Biochemist: The target is Delta-vph, from Gammaproteobacteria: MKHHAQTSADGFTLDIVYPMHPLWSQVIEHVSQRYQEAFFAELKQFMPAYLTLIEGGQIISVCGFRIAEDEPLFLEQYLEDDAQKLVSNVFNCDVKRSNLVEFGHLASFAKGMSSLHFYLIAEMLVNLGFEWCIFTATDPLHAMMARLGLEPHIIAQADQNKVPDAESTWGSYYEHQRRVLAGNLQKGLERLRLVQERKRKQA

The starting antibody Fv is: VH: EVQLVQSGAEVKKPGASVKVSCKASGYTSTYDPTHWVRQAPGQGLEWIGGIVPALGKIVYRRKFQGRVTMTADTSTSTVYMELSSLRSEDTAVYYCARQDYSRGLDVWGQGTLVTVSS VL: DVQVTQSPSSLSASVGDRVTITCRSSQSLALSFGINALSWYLHKPGKAPQLLIYEASNRESGVPDRFSGSGSGTDFTLTISSLQPEDFATYYCMQHLARPLTFGQGTKVEIK

Modelled complex:
């Protein structure tokens, strides 16, 4: 049975996993376990869908996402205005909420797979017509993105005092400084394509 | 097996609106895009726009921006396209089609003839 | 926007002929893993379009072996190795790399 928006090669598959998807409970367990192990977090809410990287039938990386068009974003509780307005100001263009995606719950167990996962995510979302992304990141994640040549812009600080029950729900998640970052998906895709080309040549 | 069934033919006057439905039967994901494509007499296939029902993500071809509205009702597996301010040039057969990302437009509705005449 | 251009616009052929239709894209249609976001469709009057070839070179289920697709990047070809009576139709390529989705102008294959 075919699933939506799926791409695969060399034993890797990227799939969109939503509540009715056969892998939903496995993705939820993956995210819950990762956040419990990393932050001692007990997540109470999950993203409406997950971009899921699979190798040989095993989930190896997930990234939750939601669209800004029809619901408030989780990270908007850190912001002084609507996300699309702040991103519009930072990038000096008209960012529409219908073209903006929030990422959340990034969880990867396979070392070195983040750049491939980001590449496939960007490729799929650009194909679907999205233009902008916004997400929270730690300083180490931000630094890794910079090493890949991605140029996300800082929008705000992610203050745990603006999140109900932050310590009980998120554990130590906020002990590292968090920032709200935004980026252009097409530019990120172009950069990630180059990263993948270099890796292919070295193999 | 996925099938797309469209609403029946419409005859409209210039300036009116038309709303065409496209109902999916069989298993399909609401995360798969549904597209609208038309063919006017003597012309090729022309993409109008697409919607991802579960995400509410919609993209319209610039030519139709401001005159077309696409909506979805996920509870009935139905997508709608409404075209307003109709002109004689909008006379065409309108198709809905599902995108399978790796295969393009793999399932098509039967088509809906919309005739715009005085 | 990504544009695709077909050649020829029309052709006349006899049953048994080899037919070649080309599609050229204004930019590369390559995706990850060597996939090309180009598909070929057959369209007859009064019927919905039918997917023939996906990812530039893969035959859709139920499509006869005489249909083949080739090419990558910006240049693509549909070949009908031995034209049959049911193959007289209009053929379209379409790119689905980016929105807006764009079709070639079509190639009408007529009986000679």
């Amino acid at each position: 049975m075919k699933h939506h928006a799926q791409t695969s090669a060399d034993g890797f598959t990227l799939d969109i996993v939503y509540p009715m998807h056969p892998l939903w409970s496995q993705v939820i367990e993956h995210v819950s376990q990762r956040y419990q192990e990393a932050f001692f977090a007990e997540l109470k809410q999950f993203m409406p869908a997950y971009l899921t990287l699979i190798e040989g039938g095993q989930i190896i990386s997930v990234c939750g996402f939601r669209i800004a068009e029809d619901e408030p974003l989780f990270l908007e509780q850190y912001l002084e205005d609507d996300a699309q307005k702040l991103v519009s100001n930072v990038f000096n263009c008209d960012v529409k909420r219908s073209n903006l995606v929030e990422f959340g719950h990034l969880a990867s167990f396979a070392k070195g797979m983040s750049s491939l996962h980001f590449y496939l995510i960007a490729e799929m979302l650009v194909n679907l017509g999205f233009e902008w992304c916004i997400f929270t990141a730690t300083d180490p994640l931000h630094a890794m993105m910079a090493r890949l040549g991605l140029e996300p812009h800082i929008i705000a600080q992610a203050d745990q005092n603006k999140v109900p029950d932050a310590e009980s729900t998120w554990g130590s998640y906020y002990e590292h400084q968090r920032r709200v970052l935004a980026g252009n998906l097409q530019k990120g895709l172009e950069r990630l394509r180059l990263v993948q080309e270099r890796k292919r040549k070295q193999a | 097996e996925v099938q797309l069934v469209q609403s029946g033919a419409e005859v409209k006057k210039p300036g009116a609106s038309v709303k065409v439905s496209c109902k999916a039967s069989g298993y399909t994901s609401t995360y798969d895009p549904t597209h609208w494509v038309r063919q006017a007499p003597g012309q090729g296939l022309e993409w109008i726009g697409g919607i991802v029902p579960a995400l509410g993500k919609i993209v319209y071809r610039r030519k139709f921006q401001g005159r077309v509205t696409m909506t979805a009702d996920t509870s009935t597996s139905t997508v709608y396209m409404e075209l307003s301010s109709l002109r004689s040039e909008d006379t065409a057969v309108y198709y809905c089609a599902r995108q399978d990302y790796s295969r393009g437009l793999d399932v098509w509705g039967q088509g809906t003839l919309v005739t715009v005449s005085s | 926007d990504v544009q695709v251009t077909q050649s020829p616009s029309s052709l006349s052929a006899s049953v048994g002929d080899r037919v070649t239709i080309t599609c050229r894209s204004s930019q590369s249609l390559a995706l990850s893993f060597g996939i090309n976001a180009l598909s070929w469709y057959l369209h007859k009057p009064g019927k919905a379009p039918q997917l023939l070839i996906y990812e530039a070179s893969n035959r859709e289920s139920g499509v006869p072996d005489r249909f083949s697709g080739s090419g990558s990047g910006t240049d693509f070809t549909l070949t009908i190795s031995s034209l049959q009576p049911e193959d007289f139709a209009t053929y379209y390529c379409m790119q689905h790399l980016a929105r807006p989705l764009t079709f070639g102008q079509g190639t009408k294959v007529e009986i000679k």

Structural biologist: Every structure and outcome here is a model's prediction, not an experimental result.

Biochemist: Numbering sequentially along each chain, does VL R99Q reduce binding?

Structural biologist: Yes, predicted binding falls sharply. The arginine, in CDR-L3, hydrogen-bonds to the backbone of target N127 and rests against L128. With glutamine, no reliable bound arrangement emerges, so in this setting the longer, charged side chain may help seat the antibody. The starting sequence remains the working design.

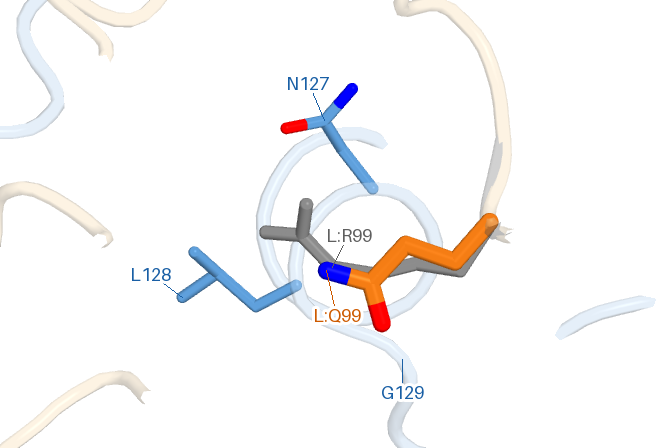
VL R99Q is overlaid on the earlier pose, with the old side chain gray, the new one orange, and target N127, L128 and G129 blue. Dashes in these pictures mark polar contacts in a single prediction; the text goes by what most predictions agree on, which may be fewer bonds.

Biochemist: Is VH Y31R a gain or a loss for binding?

Structural biologist: A large predicted loss. This CDR-H1 tyrosine lies against target I16, Y18 and A49, whereas the arginine variant cannot be placed with confidence. Trading an aromatic ring for a charge may remove packing that this version of the interface depends on.

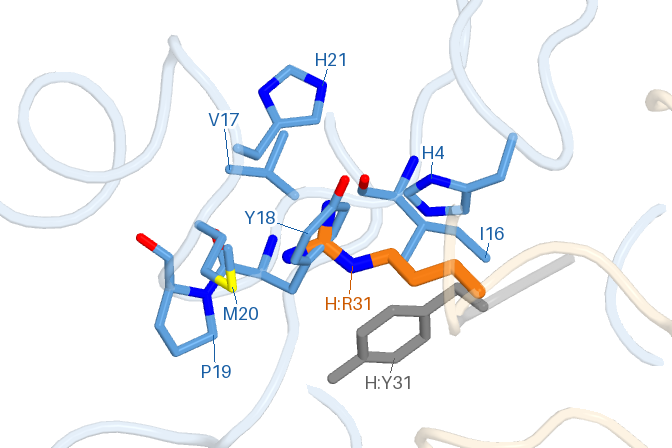
VH Y31R is overlaid on the earlier pose near target H4, I16 and Y18.

Biochemist: How does VL I35R fare against the working design?

Structural biologist: It fares better in the prediction. The CDR-L1 isoleucine has no steady contact, while arginine forms a salt bridge with target E123, a plausible reward for its length and positive charge. Elsewhere, VH Y27 now meets target K2, and the VL A30 backbone hydrogen-bonds to target R193. The change is kept.

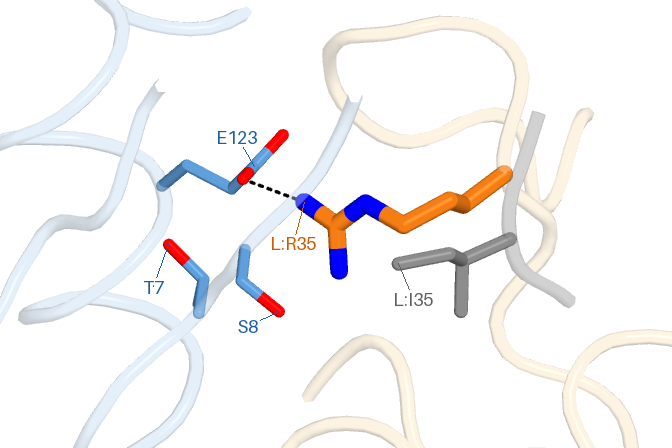
VL I35R is shown with target T7, S8 and E123.

Biochemist: Does VL L97H reduce affinity?

Structural biologist: Yes, predicted affinity drops steeply. This CDR-L3 leucine only grazes target N127 and R193, yet histidine leaves the complex without a dependable pose. Such light contacts don't explain so large a loss. Leucine stays.

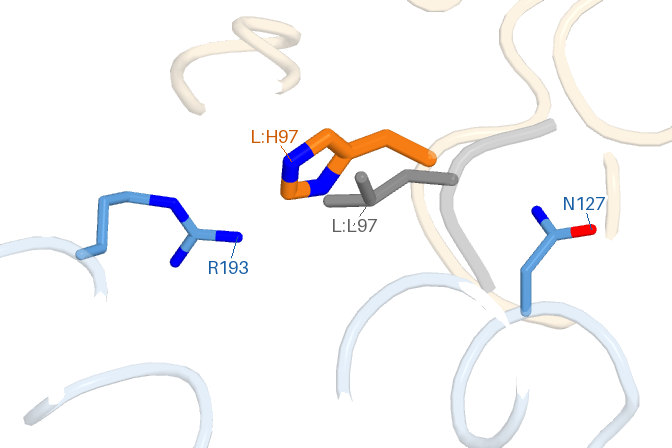
VL L97H is shown with target N127 and R193.

Biochemist: Does VH Y31W reduce binding?

Structural biologist: Yes, modelled binding is weaker. Tryptophan keeps the tyrosine's contacts with target I16 and Y18 and adds H4. The bigger ring touches more without doing better, and the contacts don't reveal why. Tyrosine stays.

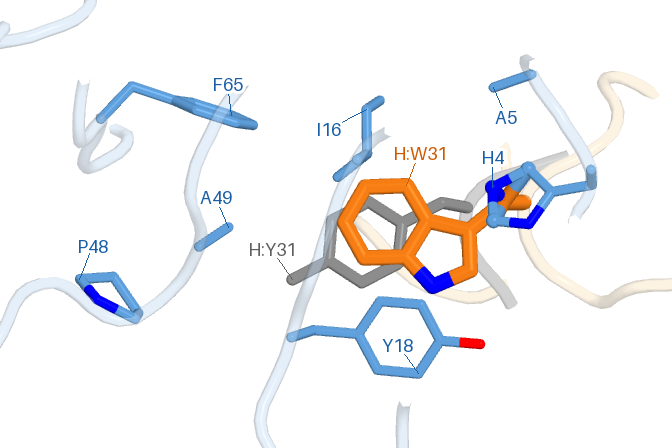
VH Y31W is shown with target H4, I16 and Y18 among its neighbours.

Biochemist: Is VH V59I together with VL F33P a gain or a loss?

Structural biologist: A large computed loss, with no trustworthy pose. VH V59, in CDR-H2, only brushes target G129, while VL F33, in CDR-L1, nestles against target A9, F12 and L120. Proline removes that ring and constrains the backbone, making it the likelier cause, but the variant doesn't separate the two changes. Neither is kept.

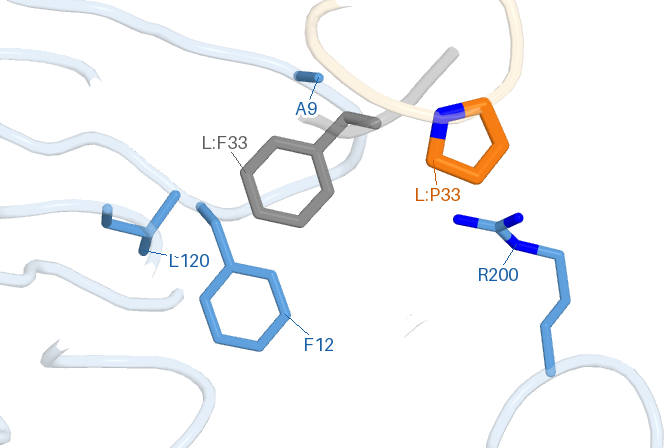
VL F33P is overlaid on the earlier pose near target A9, F12, L120 and R200.

Biochemist: How does VL R99Q fare now that VL R35 is present?

Structural biologist: It is predicted to fare better, and joins the working design. Glutamine preserves the hydrogen bond to the target N127 backbone but gives up arginine's packing against L128 and G129. VL F33 gains contact with target S8, and VL A30 loses its bond to target R193. Only VL I35R distinguishes this from the earlier attempt, so perhaps its salt bridge anchors the light chain enough for a smaller, neutral donor to suit this spot.

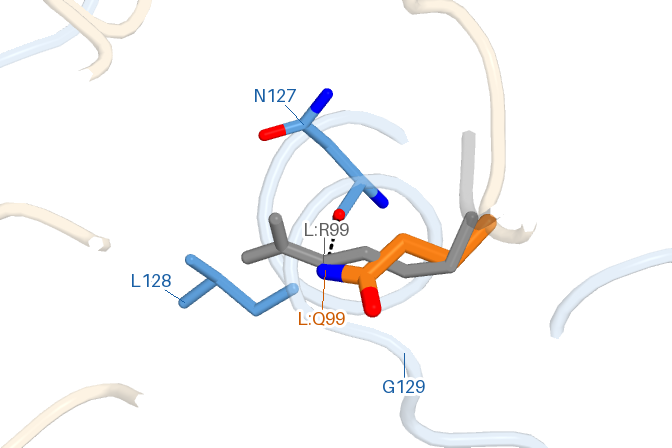
VL R99Q is shown with target N127, L128 and G129.

Biochemist: Does VH R103N reduce affinity?

Structural biologist: Yes, expected affinity falls. Neither residue makes a lasting target contact from this CDR-H3 position, so any effect through charge or loop shape is conjecture. Arginine stays.

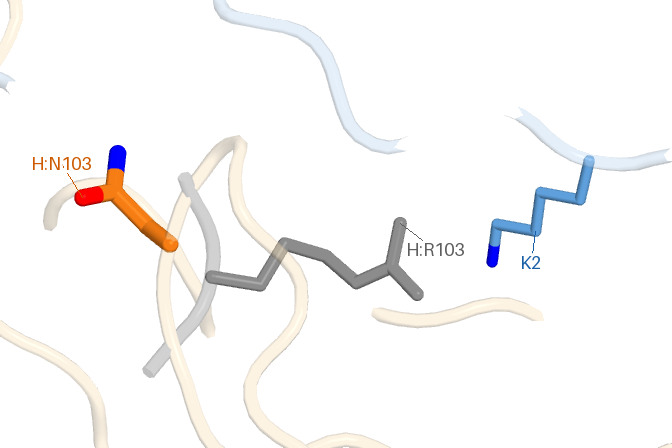
VH R103N is shown with target K2.

Biochemist: Does VH S102A reduce binding?

Structural biologist: No, predicted binding holds about level. The CDR-H3 serine skims target T7, and alanine has no steady contact, suggesting the hydroxyl contributes little. The working design keeps serine.

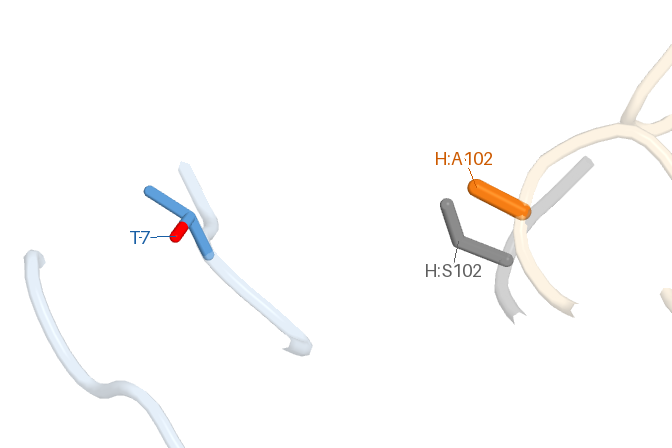
VH S102A is shown with target T7.

Biochemist: With both VL changes in place, is VH Y31R a gain or a loss?

Structural biologist: A predicted gain, and it is carried forward. Where tyrosine lies against target I16 and Y18, arginine meets A5 and forms a salt bridge with D15. VH Y101 also picks up target A5. Since this change does badly in the starting design, I infer that the altered light chain makes the ring dispensable and lets arginine find other partners.

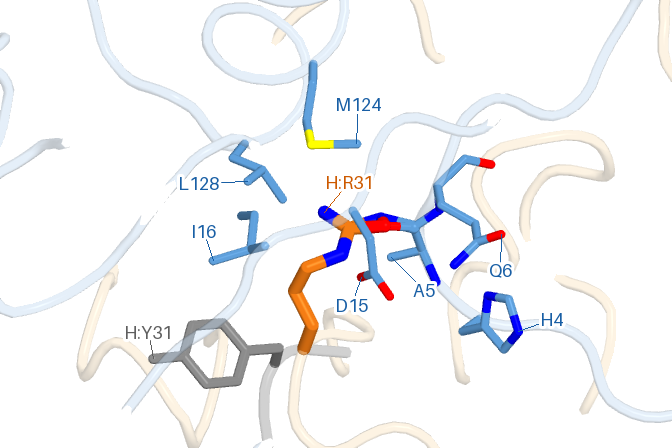
VH Y31R is shown with target residues including A5, D15 and I16.

Biochemist: How does VH D32H compare with the working design?

Structural biologist: It fares far worse in the model. The CDR-H1 aspartate sits against target H4 and A5 and hydrogen-bonds to the A5 backbone. Histidine yields no credible pose, possibly because its bulkier ring cannot stand in for a compact hydrogen-bond acceptor. Aspartate stays.

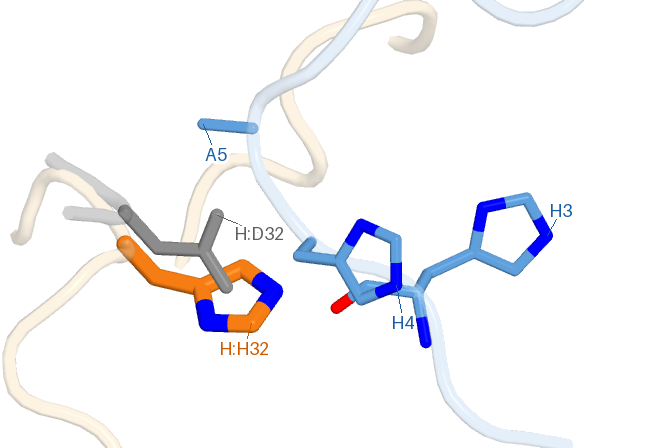
VH D32H is overlaid on the earlier pose near target H3, H4 and A5.

Biochemist: Does VH D100T reduce affinity?

Structural biologist: No, it leaves computed affinity about as it is. The CDR-H3 aspartate lightly touches target H3 and H4. Threonine settles against that H3 histidine, but VH Y101 loses contact with target Q6, so the effects may cancel. The change isn't kept.

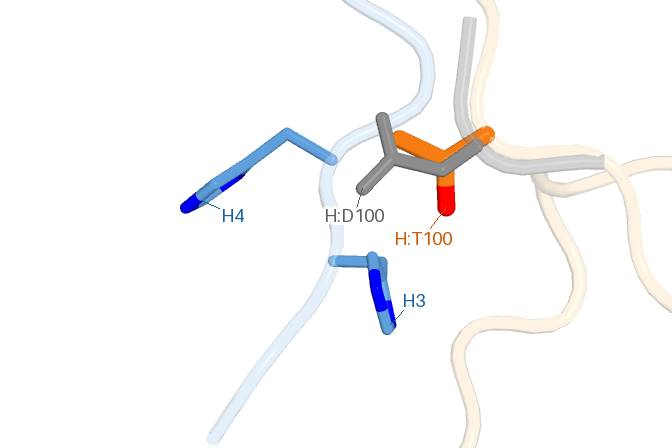
VH D100T is shown with target H3 and H4.

Biochemist: Does VH Q99D reduce binding?

Structural biologist: Yes, predicted binding falls a long way. This CDR-H3 glutamine hydrogen-bonds to target N127, and with aspartate the docking becomes uncertain. Aspartate is shorter, negatively charged and unable to donate a side-chain hydrogen bond, any of which could spoil that pairing. Glutamine stays.

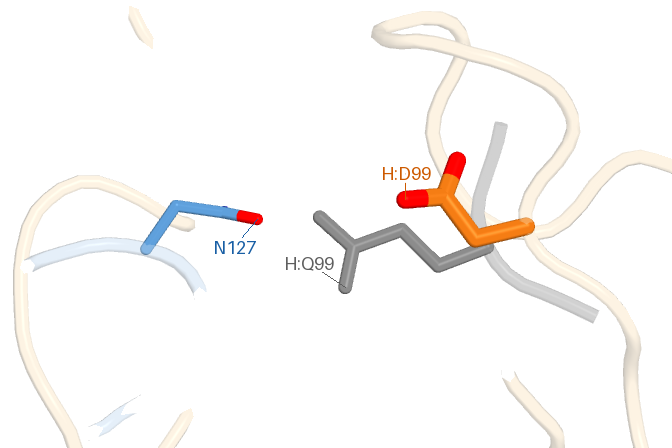
VH Q99D is overlaid on the earlier pose near target N127.

Biochemist: Is VH S102K a gain or a loss?

Structural biologist: A large predicted loss. Serine has no persistent target contact at this stage, yet the lysine variant finds no reliable placement. Since alanine is tolerated, added length or positive charge seems a likelier problem than the missing hydroxyl. Serine stays.

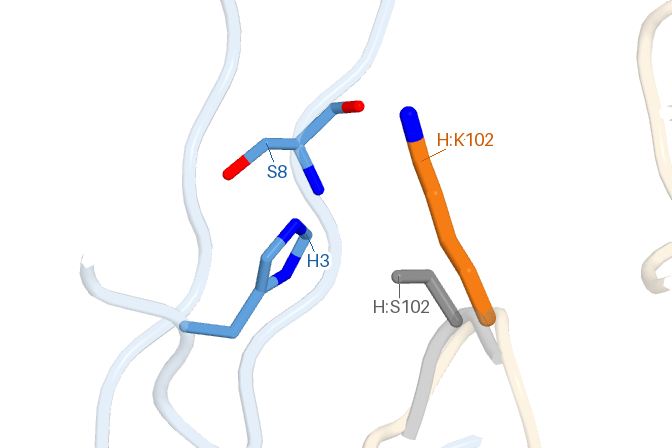
VH S102K is overlaid on the earlier pose near target H3 and S8.

Biochemist: How does VH Y27E together with VL S32A fare?

Structural biologist: Better, by prediction, and both are kept. In CDR-H1, VH Y27 no longer has a steady contact, whereas glutamate rests against target M1. In CDR-L1, alanine loses the serine's hydrogen bonds to target E123, retains the packing and backbone hydrogen bond with Y119, and adds contact with Q196. Either new contact could help, so neither change gets the credit alone.

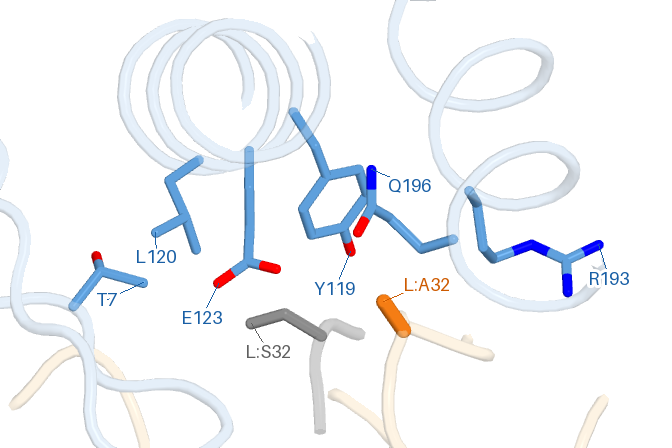
VL S32A is shown with target residues including Y119, E123 and Q196.

Biochemist: Does VH E27V reduce affinity?

Structural biologist: No, modelled affinity is about the same. Valine loses the contact with target M1, while VH D100 loses its packing against target H4 and VH Y101 its backbone bond to that residue. Glutamate therefore seems inessential, though this doesn't test whether removing tyrosine matters. The working design keeps glutamate.

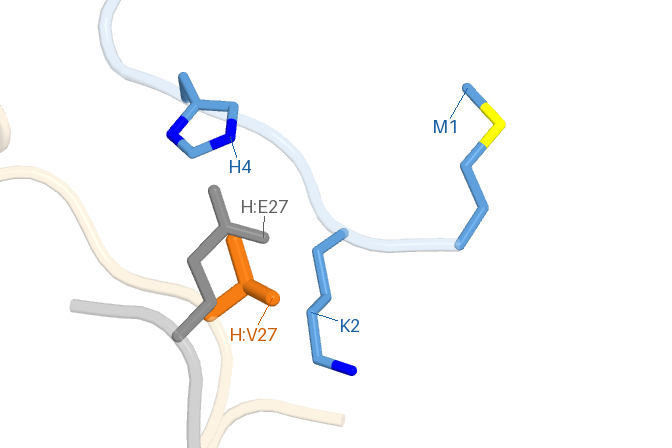
VH E27V is shown with target M1, K2 and H4.

Biochemist: Does VL F33L reduce binding?

Structural biologist: Yes, predicted binding weakens. Phenylalanine spans target A9, D10 and L116, while leucine reaches only A9 and L116. VH D32 also loses its packing against target H4. The broad, flat ring probably covers this patch better than a branched side chain, so it stays.

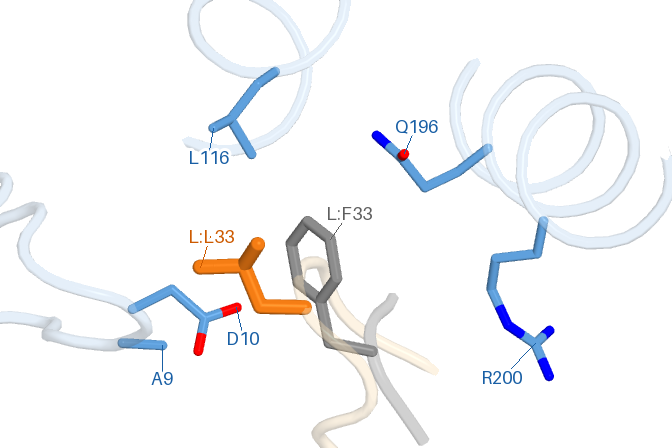
VL F33L is shown with target residues including A9, D10 and L116.

Biochemist: Which design is best overall?

Structural biologist: The one carrying VH Y27E and Y31R with VL S32A, I35R and R99Q. It is predicted to bind far better than the start, with a confidently modelled interface: VH: EVQLVQSGAEVKKPGASVKVSCKASGETSTRDPTHWVRQAPGQGLEWIGGIVPALGKIVYRRKFQGRVTMTADTSTSTVYMELSSLRSEDTAVYYCARQDYSRGLDVWGQGTLVTVSS VL: DVQVTQSPSSLSASVGDRVTITCRSSQSLALAFGRNALSWYLHKPGKAPQLLIYEASNRESGVPDRFSGSGSGTDFTLTISSLQPEDFATYYCMQHLAQPLTFGQGTKVEIK

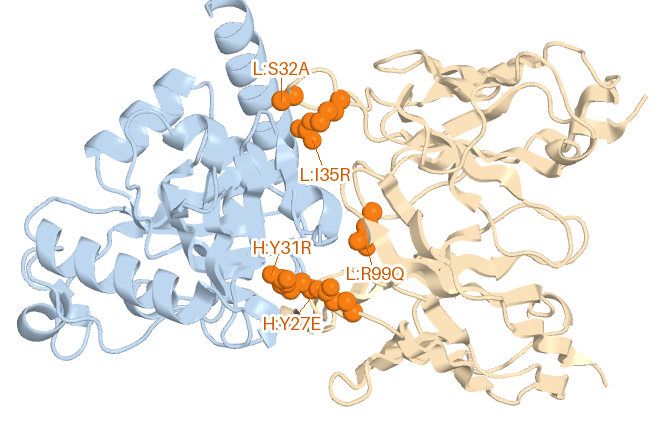
The whole complex shows the target pale blue, the binder pale orange, and side chains that differ from the start as orange spheres.

Biochemist: What does this target want from a binder?

Structural biologist: The predictions favor neutral hydrogen-bonding partners around target N127, supplied by VH Q99, VL Q99 and the VL H96 backbone, plus a long positive side chain at VL 35 for target E123. They favor an aromatic ring at VL 33 against target A9, D10 and L116, and accommodate a small residue at VL 32 beside target Y119.

Along the target's N-terminal stretch, the favored design has a compact aspartate at VH 32, while VH Y101 bridges from target H4, A5 and Q6 to M124 and N127. Hydrophobic VH L55 covers target I16 and F65, and VH K57 hydrogen-bonds to target S98 and N99, though no variant tests VH 55, 57 or 101.

Context matters. Glutamine at VL 99 is favored with VL R35 present, and arginine at VH 31 with both in place. In the best design VH R31 lies against target Y18, so its D15 salt bridge is not a fixed feature. The predictions argue against tryptophan at VH 31, histidine at VH 32 or VL 97, aspartate at VH 99, lysine at VH 102, asparagine at VH 103 and leucine at VL 33.